A surface crowded with glutamates poses a particular chemical problem: a binder must accommodate negative charges that prefer to stay in water while also covering the nonpolar groups between them. The site considered here, on a DUF1877 family protein from Bacillales, spreads such a mixture across helices, strands and loops. The binder is a nanobody of 124 residues, with three binding loops called CDR1, CDR2 and CDR3.

Target sequence: MGMLGQYVMVDEDTLERMMEMDGSELMNTLEKLIEGGSEYYDIDKLWEELHLALTGVSASEPIEGDPLSEAVVVVHVFEVEEEDGFFACTEQDELEDIIAAMQQVDFDQLKTDGVAEELRAALKVEFAGLLDFYGKALAGGKHVIFSVA

Starting nanobody: DVQLVESGGGLVQAGGSLRLSCAASGFISRLDVMYWGRQAPGKGREWVSGILLGKGRIAYASSVKGRFTISRDNAKNTLYLQMNNLKPEDTALYYCARSRNTAALTSFNRNSHWGQGTQVTVSS

The two are predicted to dock like this:
Amino acid sequence: MGMLGQYVMVDEDTLERMMEMDGSELMNTLEKLIEGGSEYYDIDKLWEELHLALTGVSASEPIEGDPLSEAVVVVHVFEVEEEDGFFACTEQDELEDIIAAMQQVDFDQLKTDGVAEELRAALKVEFAGLLDFYGKALAGGKHVIFSVA
Amino acid sequence: DVQLVESGGGLVQAGGSLRLSCAASGFISRLDVMYWGRQAPGKGREWVSGILLGKGRIAYASSVKGRFTISRDNAKNTLYLQMNNLKPEDTALYYCARSRNTAALTSFNRNSHWGQGTQVTVSS
């Protein structure tokens, strides 16, 4: 815990190049994309807690095929050395089902046993921000890269 | 929501050949890895060969390199394993798998979707 998470929109040509990169190349590419004006969403350290709030399980145990798990830790994992961090991708044609599932969530009805009210309020903000980010990615035909480093 | 059905197994004499097929249905992405694994009686699962679907990158276990060939027919959404110069130690249940983690290109991945397998028996 404590690792920073972010989501970055990438176009098709960029994704094709990223499939051949190691972890340091992936991170450098994402940094250059953000510096160059690519849209991104910084979820800070809250991605693990958001995953737990939405799914009831740890983000270290993602649930393949569960669109709420995939909303947070995304769909396809890139092989990198463990010390380089975590990188994953949701392709643009996978976003619609994730967005639809997120839109069905009433965040105020989630059972968040043991979660402080301040944290729960922050998670609600991040959930709404992430949903908006995914909406923009879908509308722009963009893929989404999730990284934790 | 992916289904994998293997076929093509059977009994063959040492030195012979078989071609295994894996028919895939459901959602399969270019970022997925499909691979063949096998399990001999009383032994653990062994990764055999994998292919990264979008780029077509292929890898083989050292025990089968030069004898086995993995391939894919995109039109039929089918994965193949051509097995030549078969040996008794190749006797196993062969299964097809799909993983959304690219590490599966070179190693067993526990979070894969699996077929039920097809038996290959190599007699001496």

All structures and effects on binding are computed, not measured, and may be mistaken. Residues are numbered sequentially along each chain, without an antibody numbering scheme. Each design is made from the running best, initially the starting nanobody, and compared with it. Substitutions are always in the binder.

## Design 1: CDR1 and CDR2

Phe27Lys + Lys55Gly is predicted to strengthen binding. In CDR1, position 27 trades packing against target Glu94 for a salt bridge with target Asp97. In CDR2, glycine gives up the lysine's packing against target Glu16, Met19 and Glu20, along with its salt bridge to Glu16. A new charge pair may help, as may relief from confining a long side chain, but the contributions cannot be separated. Both substitutions are carried forward.

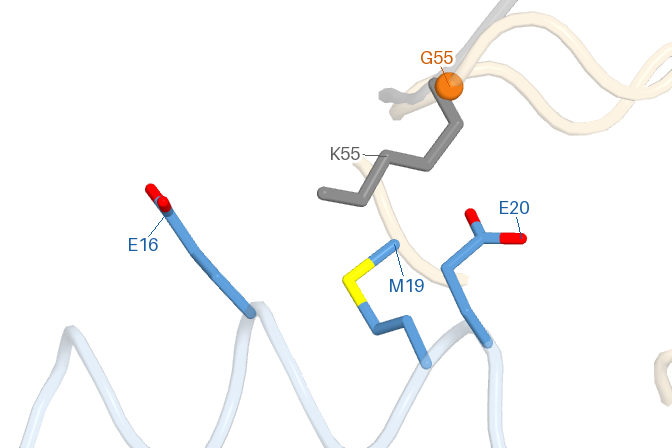
Lys55Gly is shown with the old side chain in gray, the new residue in orange, and target Glu16, Met19 and Glu20 in blue. Dashes in these pictures mark polar contacts in a single prediction; a bond that most other predictions lack is treated as absent in the text.

## Design 2: CDR1 and CDR3

With Leu31Lys + Asn101Phe, predicted binding is much weaker. In the running best, binder Leu31 nestles among target Met19, His76, Cys89 and Glu91, while binder Asn101 rests on target Val77. The variant cannot be placed reliably on the target. Burying a charge in the leucine's partly nonpolar pocket could be costly, as could fitting a ring at position 101. The pair is discarded.

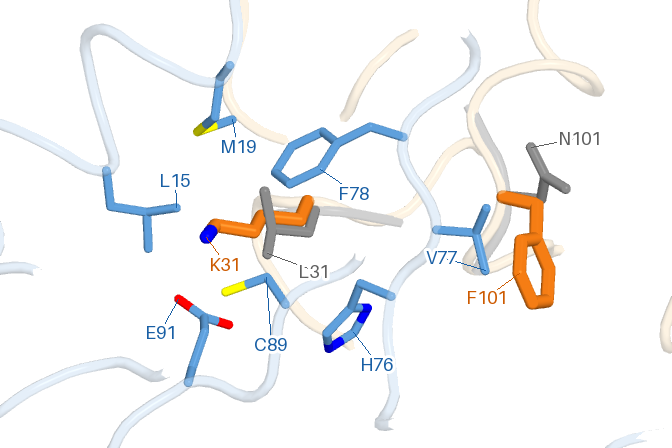
Leu31Lys + Asn101Phe is overlaid on the earlier pose, among target residues including Met19, His76, Val77 and Cys89.

## Design 3: CDR3

Phe108Leu is computed to be favorable and joins the running best. Neither side chain makes a lasting contact with the target, so the contacts do not explain the gain. An indirect effect on the shape of CDR3 is possible.

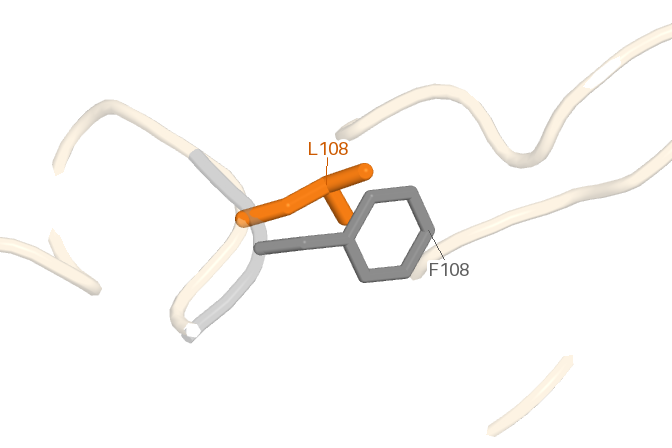
Phe108Leu is shown with no target residue near enough to draw.

## Design 4: CDR1

Ser29Val + Arg30Glu is predicted to weaken binding greatly and is set aside. Binder Ser29 normally hydrogen-bonds to target Glu91, while binder Arg30 forms salt bridges with target Glu12, Glu16 and Glu91 and a hydrogen bond with His143. No dependable binding arrangement emerges for the variant. Charge reversal among glutamates probably brings repulsion, though the loss of the serine hydroxyl may also matter.

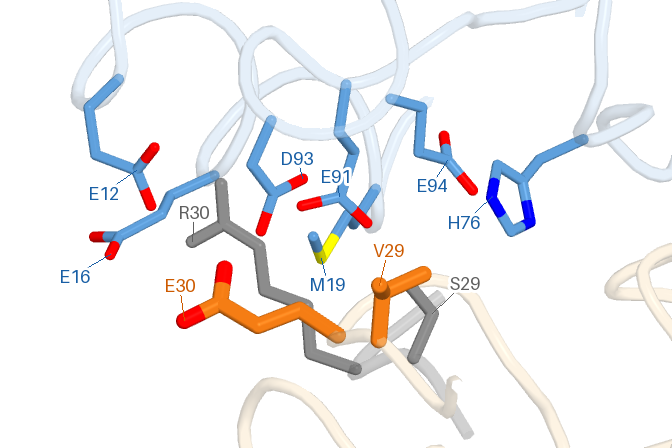
Ser29Val + Arg30Glu appears near target residues including Glu12, Glu16, His76 and Glu91.

## Design 5: CDR3

The modelled interface deteriorates with Ala103Lys. Lysine lies against target Glu79, as alanine does, but forms no salt bridge with it. New packing between binder His113 and target Glu64 is not enough to compensate. An opposite charge nearby evidently does not guarantee a useful ion pair, and alanine stays.

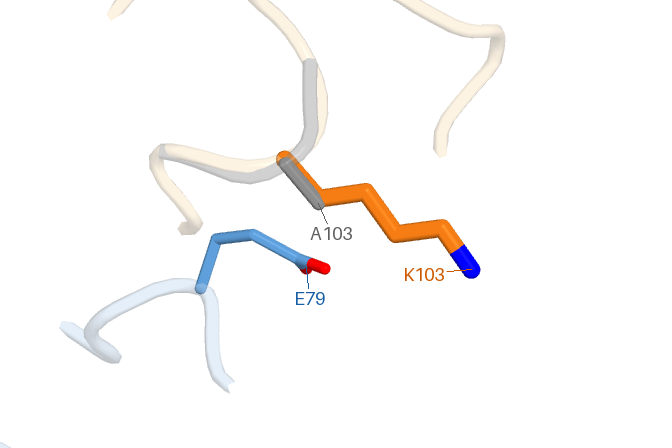
Ala103Lys is shown beside target Glu79.

## Design 6: CDR3

Ala103Arg is computed to be unfavorable. Arginine also meets target Glu79 without pairing charges, and binder Arg57 loses a hydrogen bond to the backbone of target Met19. Together with the lysine result, this suggests that a long cationic side chain here sacrifices freedom and hydration for little return. The running best is unchanged.

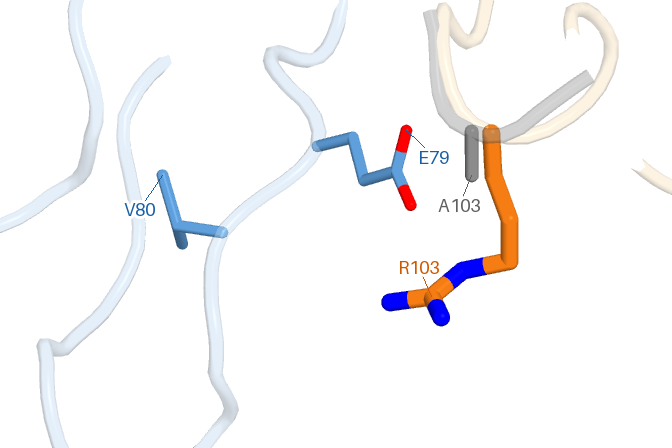
Ala103Arg is shown with target Glu79 and Val80.

## Design 7: CDR1 and CDR3

For Lys27Phe + Asn111Tyr, predicted binding is far weaker, and neither substitution is kept. In the current running best, binder Lys27 only grazes target Glu94, and binder Asn111 only grazes target Glu64. These faint contacts do not account for so large a loss, and the variant's placement is uncertain. Aromatic rings may suit these acidic margins less well than polar groups.

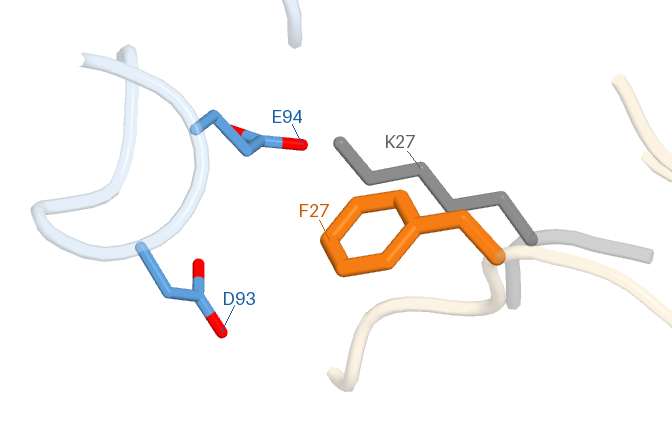
Lys27Phe appears beside target Asp93 and Glu94.

## Design 8: CDR3

With Thr102Ala + Asn111Ser, the modelled interface improves, giving a new running best. Binder position 102 keeps its main-chain hydrogen bond to the backbone of target Val77, but exchanges a hydrogen bond to the target Glu79 backbone for packing against Phe78. Binder Ser111, like the asparagine, scarcely reaches target Glu64.

Contacts also shift elsewhere. Binder Leu31 gains packing against target Phe78, and binder Arg57 moves its hydrogen bond from the backbone of target Met19 to that of Phe78. Binder Arg30 settles against target Met19 and releases His143, while binder Leu52 loses contact with that methionine. The smaller side chains may let the loops sit more snugly around the target strand, although neither substitution can be credited alone.

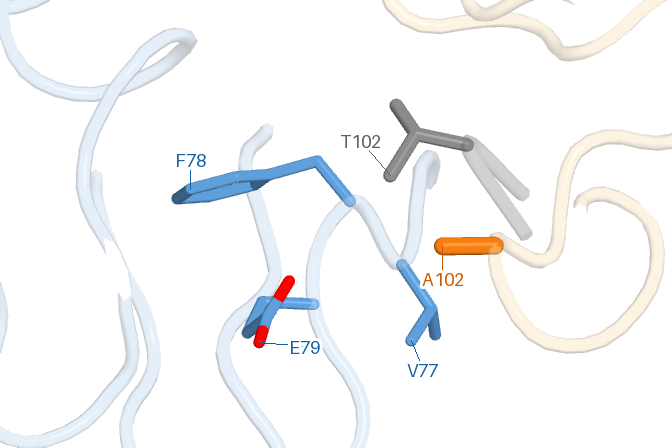
Thr102Ala is shown along target Val77, Phe78 and Glu79.

## Design 9: CDR1 and CDR3

Leu31Phe + Ala102Leu is computed to be strongly unfavorable and is dropped. Binder Phe31 keeps the leucine's partners and adds target Leu15, which binder Arg30 now touches too. Binder Leu102 lies against target Phe78 and Glu79 but loses the backbone hydrogen bond to Val77. Target His76 loses its contacts with binder Asp32 and Arg100, and target Glu16 loses its salt bridge with binder Arg30. The added bulk seems to buy packing at the expense of well-aligned polar bonds.

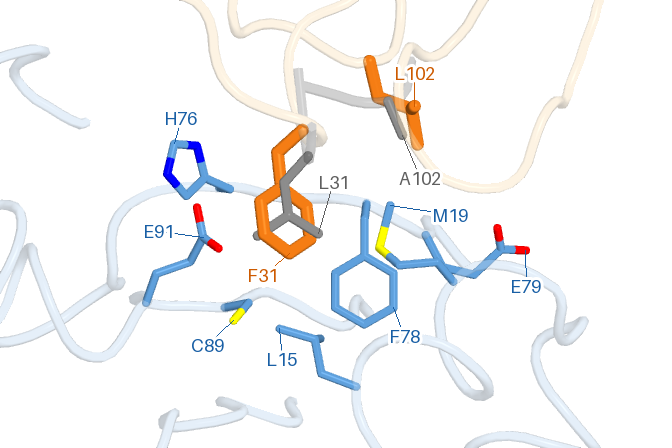
Leu31Phe + Ala102Leu appears among target residues including Leu15, Met19, His76, Phe78 and Glu79.

## Design 10: CDR1 and CDR3

Asp32Gln + Asn101Val is predicted to weaken binding sharply, so the running best stands. The original residues engage neighbors on a target strand: binder Asp32 hydrogen-bonds to target His76, and binder Asn101 contacts target Val77. The variant yields no trustworthy pose. A longer, neutral glutamine might spoil the hydrogen bond, and a branched valine might alter the loop.

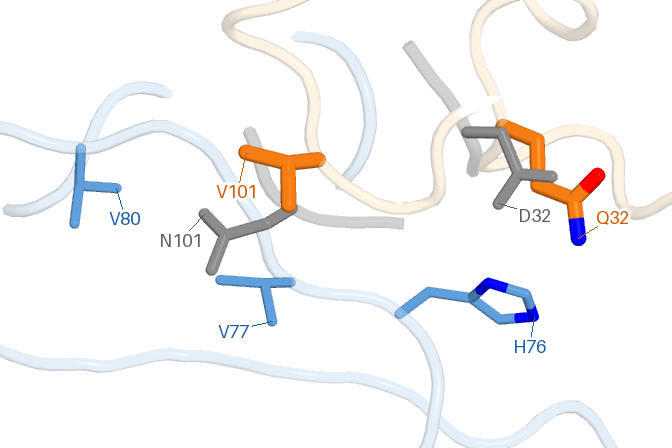
Asp32Gln + Asn101Val is shown with target His76, Val77 and Val80.

## Design 11: CDR2

Predicted binding is weaker with Arg57Leu. The arginine hydrogen-bonds to the backbone of target Phe78 and forms a salt bridge with target Glu79, whereas leucine makes no persistent contact. Because this substitution stands alone, it gives fairly direct support for a long, positively charged hydrogen-bond donor here. Arginine is retained.

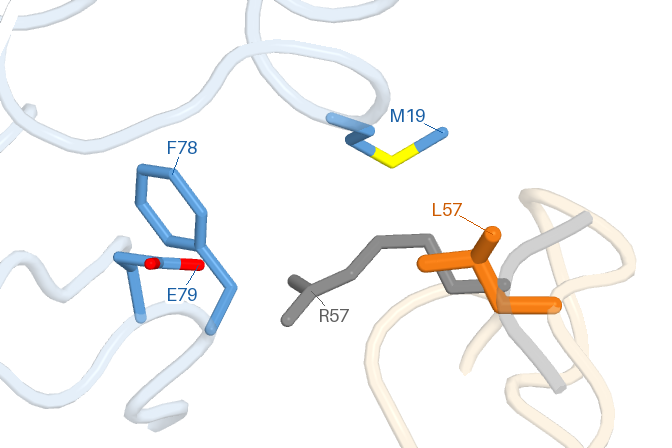
Arg57Leu appears near target Met19, Phe78 and Glu79.

## Design 12: CDR1 and CDR2

Under Leu31Tyr + Gly55Lys, the modelled interface deteriorates greatly. Binder Tyr31 reaches target Leu15 but loses Phe78 and Cys89. The restored binder Lys55 touches target Glu20 without recovering its original salt bridge. Binder Arg30 also leaves target Met19, and binder Arg57 loses its bond to the target Phe78 backbone. The larger ring may fit the pocket poorly, though the lysine could share responsibility. Neither is carried forward.

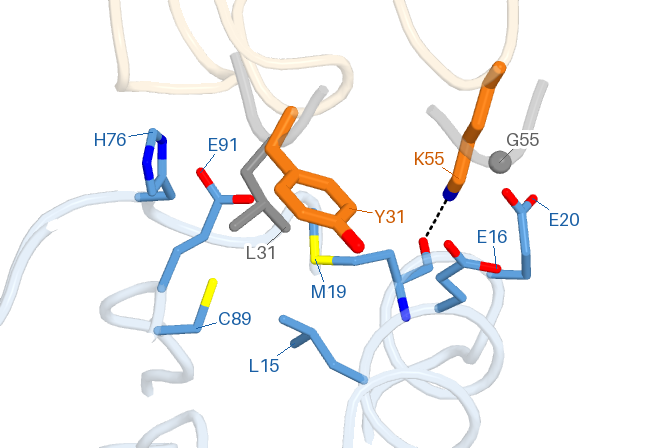
Leu31Tyr + Gly55Lys is shown among target residues including Leu15, Met19, Glu20, His76 and Cys89.

## Design 13: CDR1 and CDR3

Leu31Val + Asn101Glu is computed to be highly unfavorable and is not adopted. Its binding geometry is too uncertain to assign contacts. Valine may be too short to span target Met19, Phe78 and Cys89 as leucine does, while glutamate beside target Val77 would bring negative charge toward an already acidic surface.

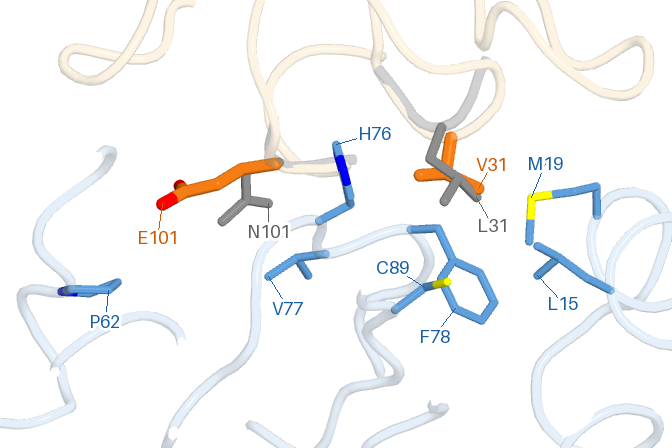
Leu31Val + Asn101Glu appears with target residues including Met19, His76, Val77, Phe78 and Cys89.

## Design 14: CDR1 and CDR3

Ser29Asn + Ala103Val leaves predicted binding essentially unchanged. Binder Asn29 preserves the hydrogen bond to target Glu91 and adds packing against His76. At binder position 103, valine merely brushes target Val80, as alanine now does. These modest enlargements appear tolerated together, but they do not displace the running best.

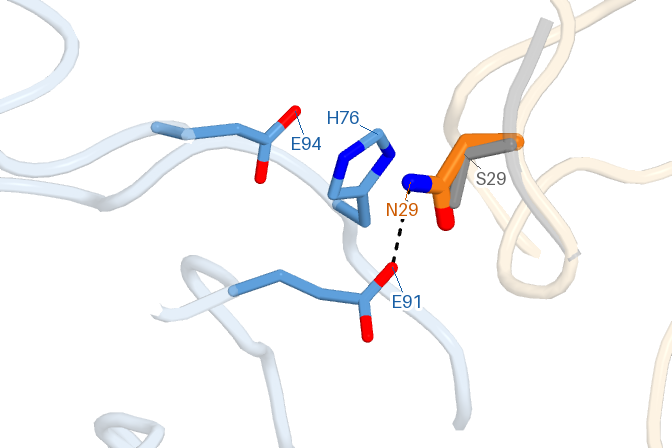
Ser29Asn is shown near target His76, Glu91 and Glu94.

## Design 15: CDR1

Ser29His is predicted to weaken binding, and serine remains. Where serine simply hydrogen-bonds to target Glu91, histidine both hydrogen-bonds to and packs against target His76 and Glu91. The contacts therefore do not explain the loss. Accommodating and dehydrating the ring may cost more than its interactions repay.

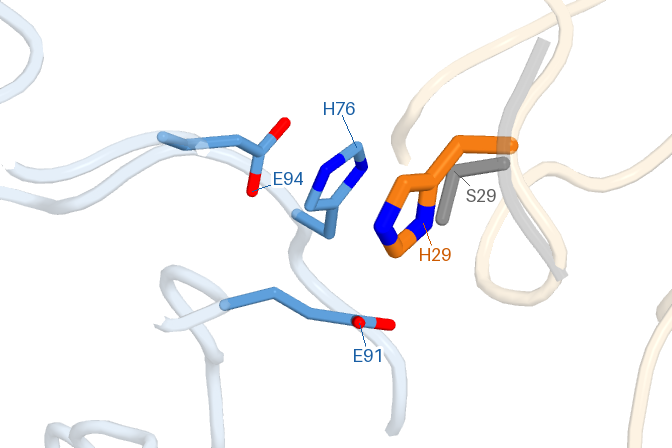
Ser29His appears beside target His76, Glu91 and Glu94.

## Design 16: CDR3

With Arg100Thr + Asn101Gln, predicted binding is much weaker. Binder Thr100 retains packing against target Glu64, Val75 and His76 and the backbone bond to Val77. It adds hydrogen bonds to target Glu64 and Val75, but the arginine's salt bridges to Glu64 and Glu70 disappear. Binder Gln101 still rests on target Val77, while binder Leu31 and Arg57 lose contact with target Phe78. Lost charge pairing is a plausible cause, although it is not isolated. The pair is discarded.

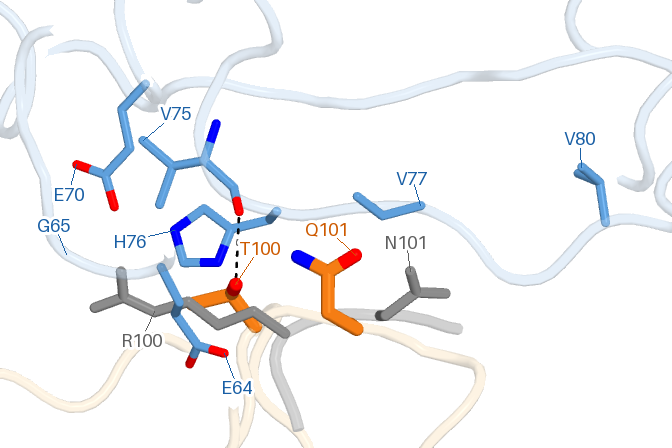
Arg100Thr + Asn101Gln is shown among target residues including Glu64, Glu70, Val75, His76 and Val77.

## Design 17: CDR3

Arg98Lys + Asn101Arg is computed to be very unfavorable and is not kept. In the running best, binder Arg98 forms a salt bridge with target Glu64 and binder Asn101 lies against target Val77, but the variant finds no convincing position. Lysine may lack the necessary reach, or arginine may crowd position 101. Extra positive charge alone does not appear sufficient on this acidic target.

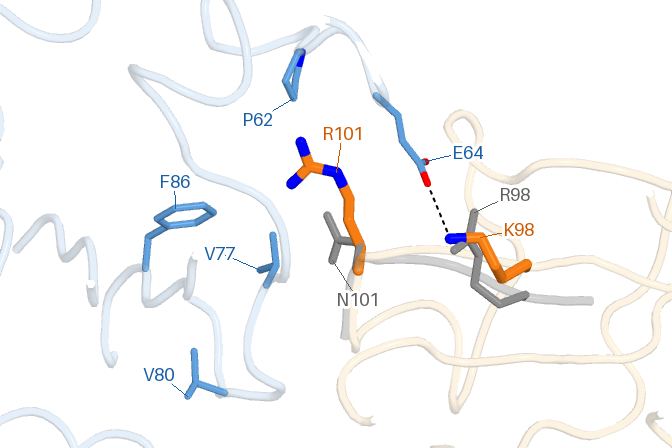
Arg98Lys + Asn101Arg appears near target Pro62, Glu64, Val77, Val80 and Phe86.

## What the predictions favor

The best overall is design 8, which carries Phe27Lys + Lys55Gly + Thr102Ala + Phe108Leu + Asn111Ser. Its predicted binding is much stronger than that of the starting nanobody, and its interface is modelled with moderate confidence.

Final nanobody: DVQLVESGGGLVQAGGSLRLSCAASGKISRLDVMYWGRQAPGKGREWVSGILLGGGRIAYASSVKGRFTISRDNAKNTLYLQMNNLKPEDTALYYCARSRNAAALTSLNRSSHWGQGTQVTVSS

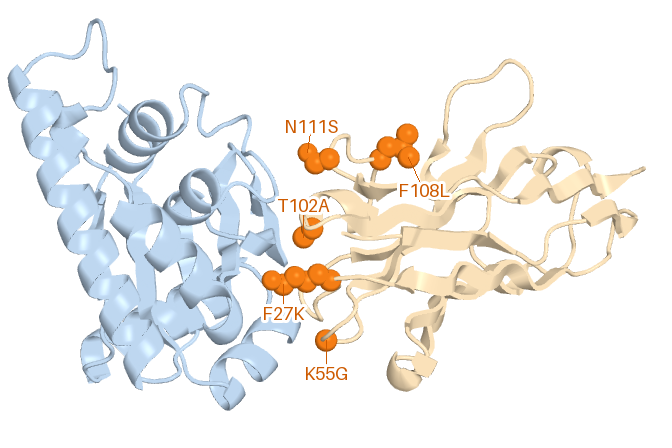
The final complex shows the target in pale blue and the binder in pale orange, with side chains that differ from the start as orange spheres.

The predictions favor a compact nonpolar anchor surrounded by well-placed polar groups. Binder Leu31 fills the pocket formed by target Met19, His76, Phe78, Cys89 and Glu91. Binder arginines meet the target's acids: Arg30 at Glu12, Glu16 and Glu91, Arg57 at Glu79, Arg98 at Glu64, and Arg100 at Glu64 and Glu70. A small hydrogen-bonding side chain at binder position 29 serves target Glu91, and binder Asp32 serves target His76. The backbones of binder residues 100 and 102 pair with target Val77, with binder Asn101 between them. Small residues at binder positions 55, 102 and 111 and lysine at 27 are favored in the combinations tried, while leucine at 108 helps by itself.

The predictions disfavor histidine at binder position 29, leucine at 57, and long cationic side chains at 103. Every design that replaces binder Arg30, Leu31, Asp32, Arg98, Arg100 or Asn101 is computed to be much poorer, although each carries a second substitution that prevents individual blame. The models thus favor preserving this core and avoiding bulk or charge that disturbs its salt bridges and backbone hydrogen bonds.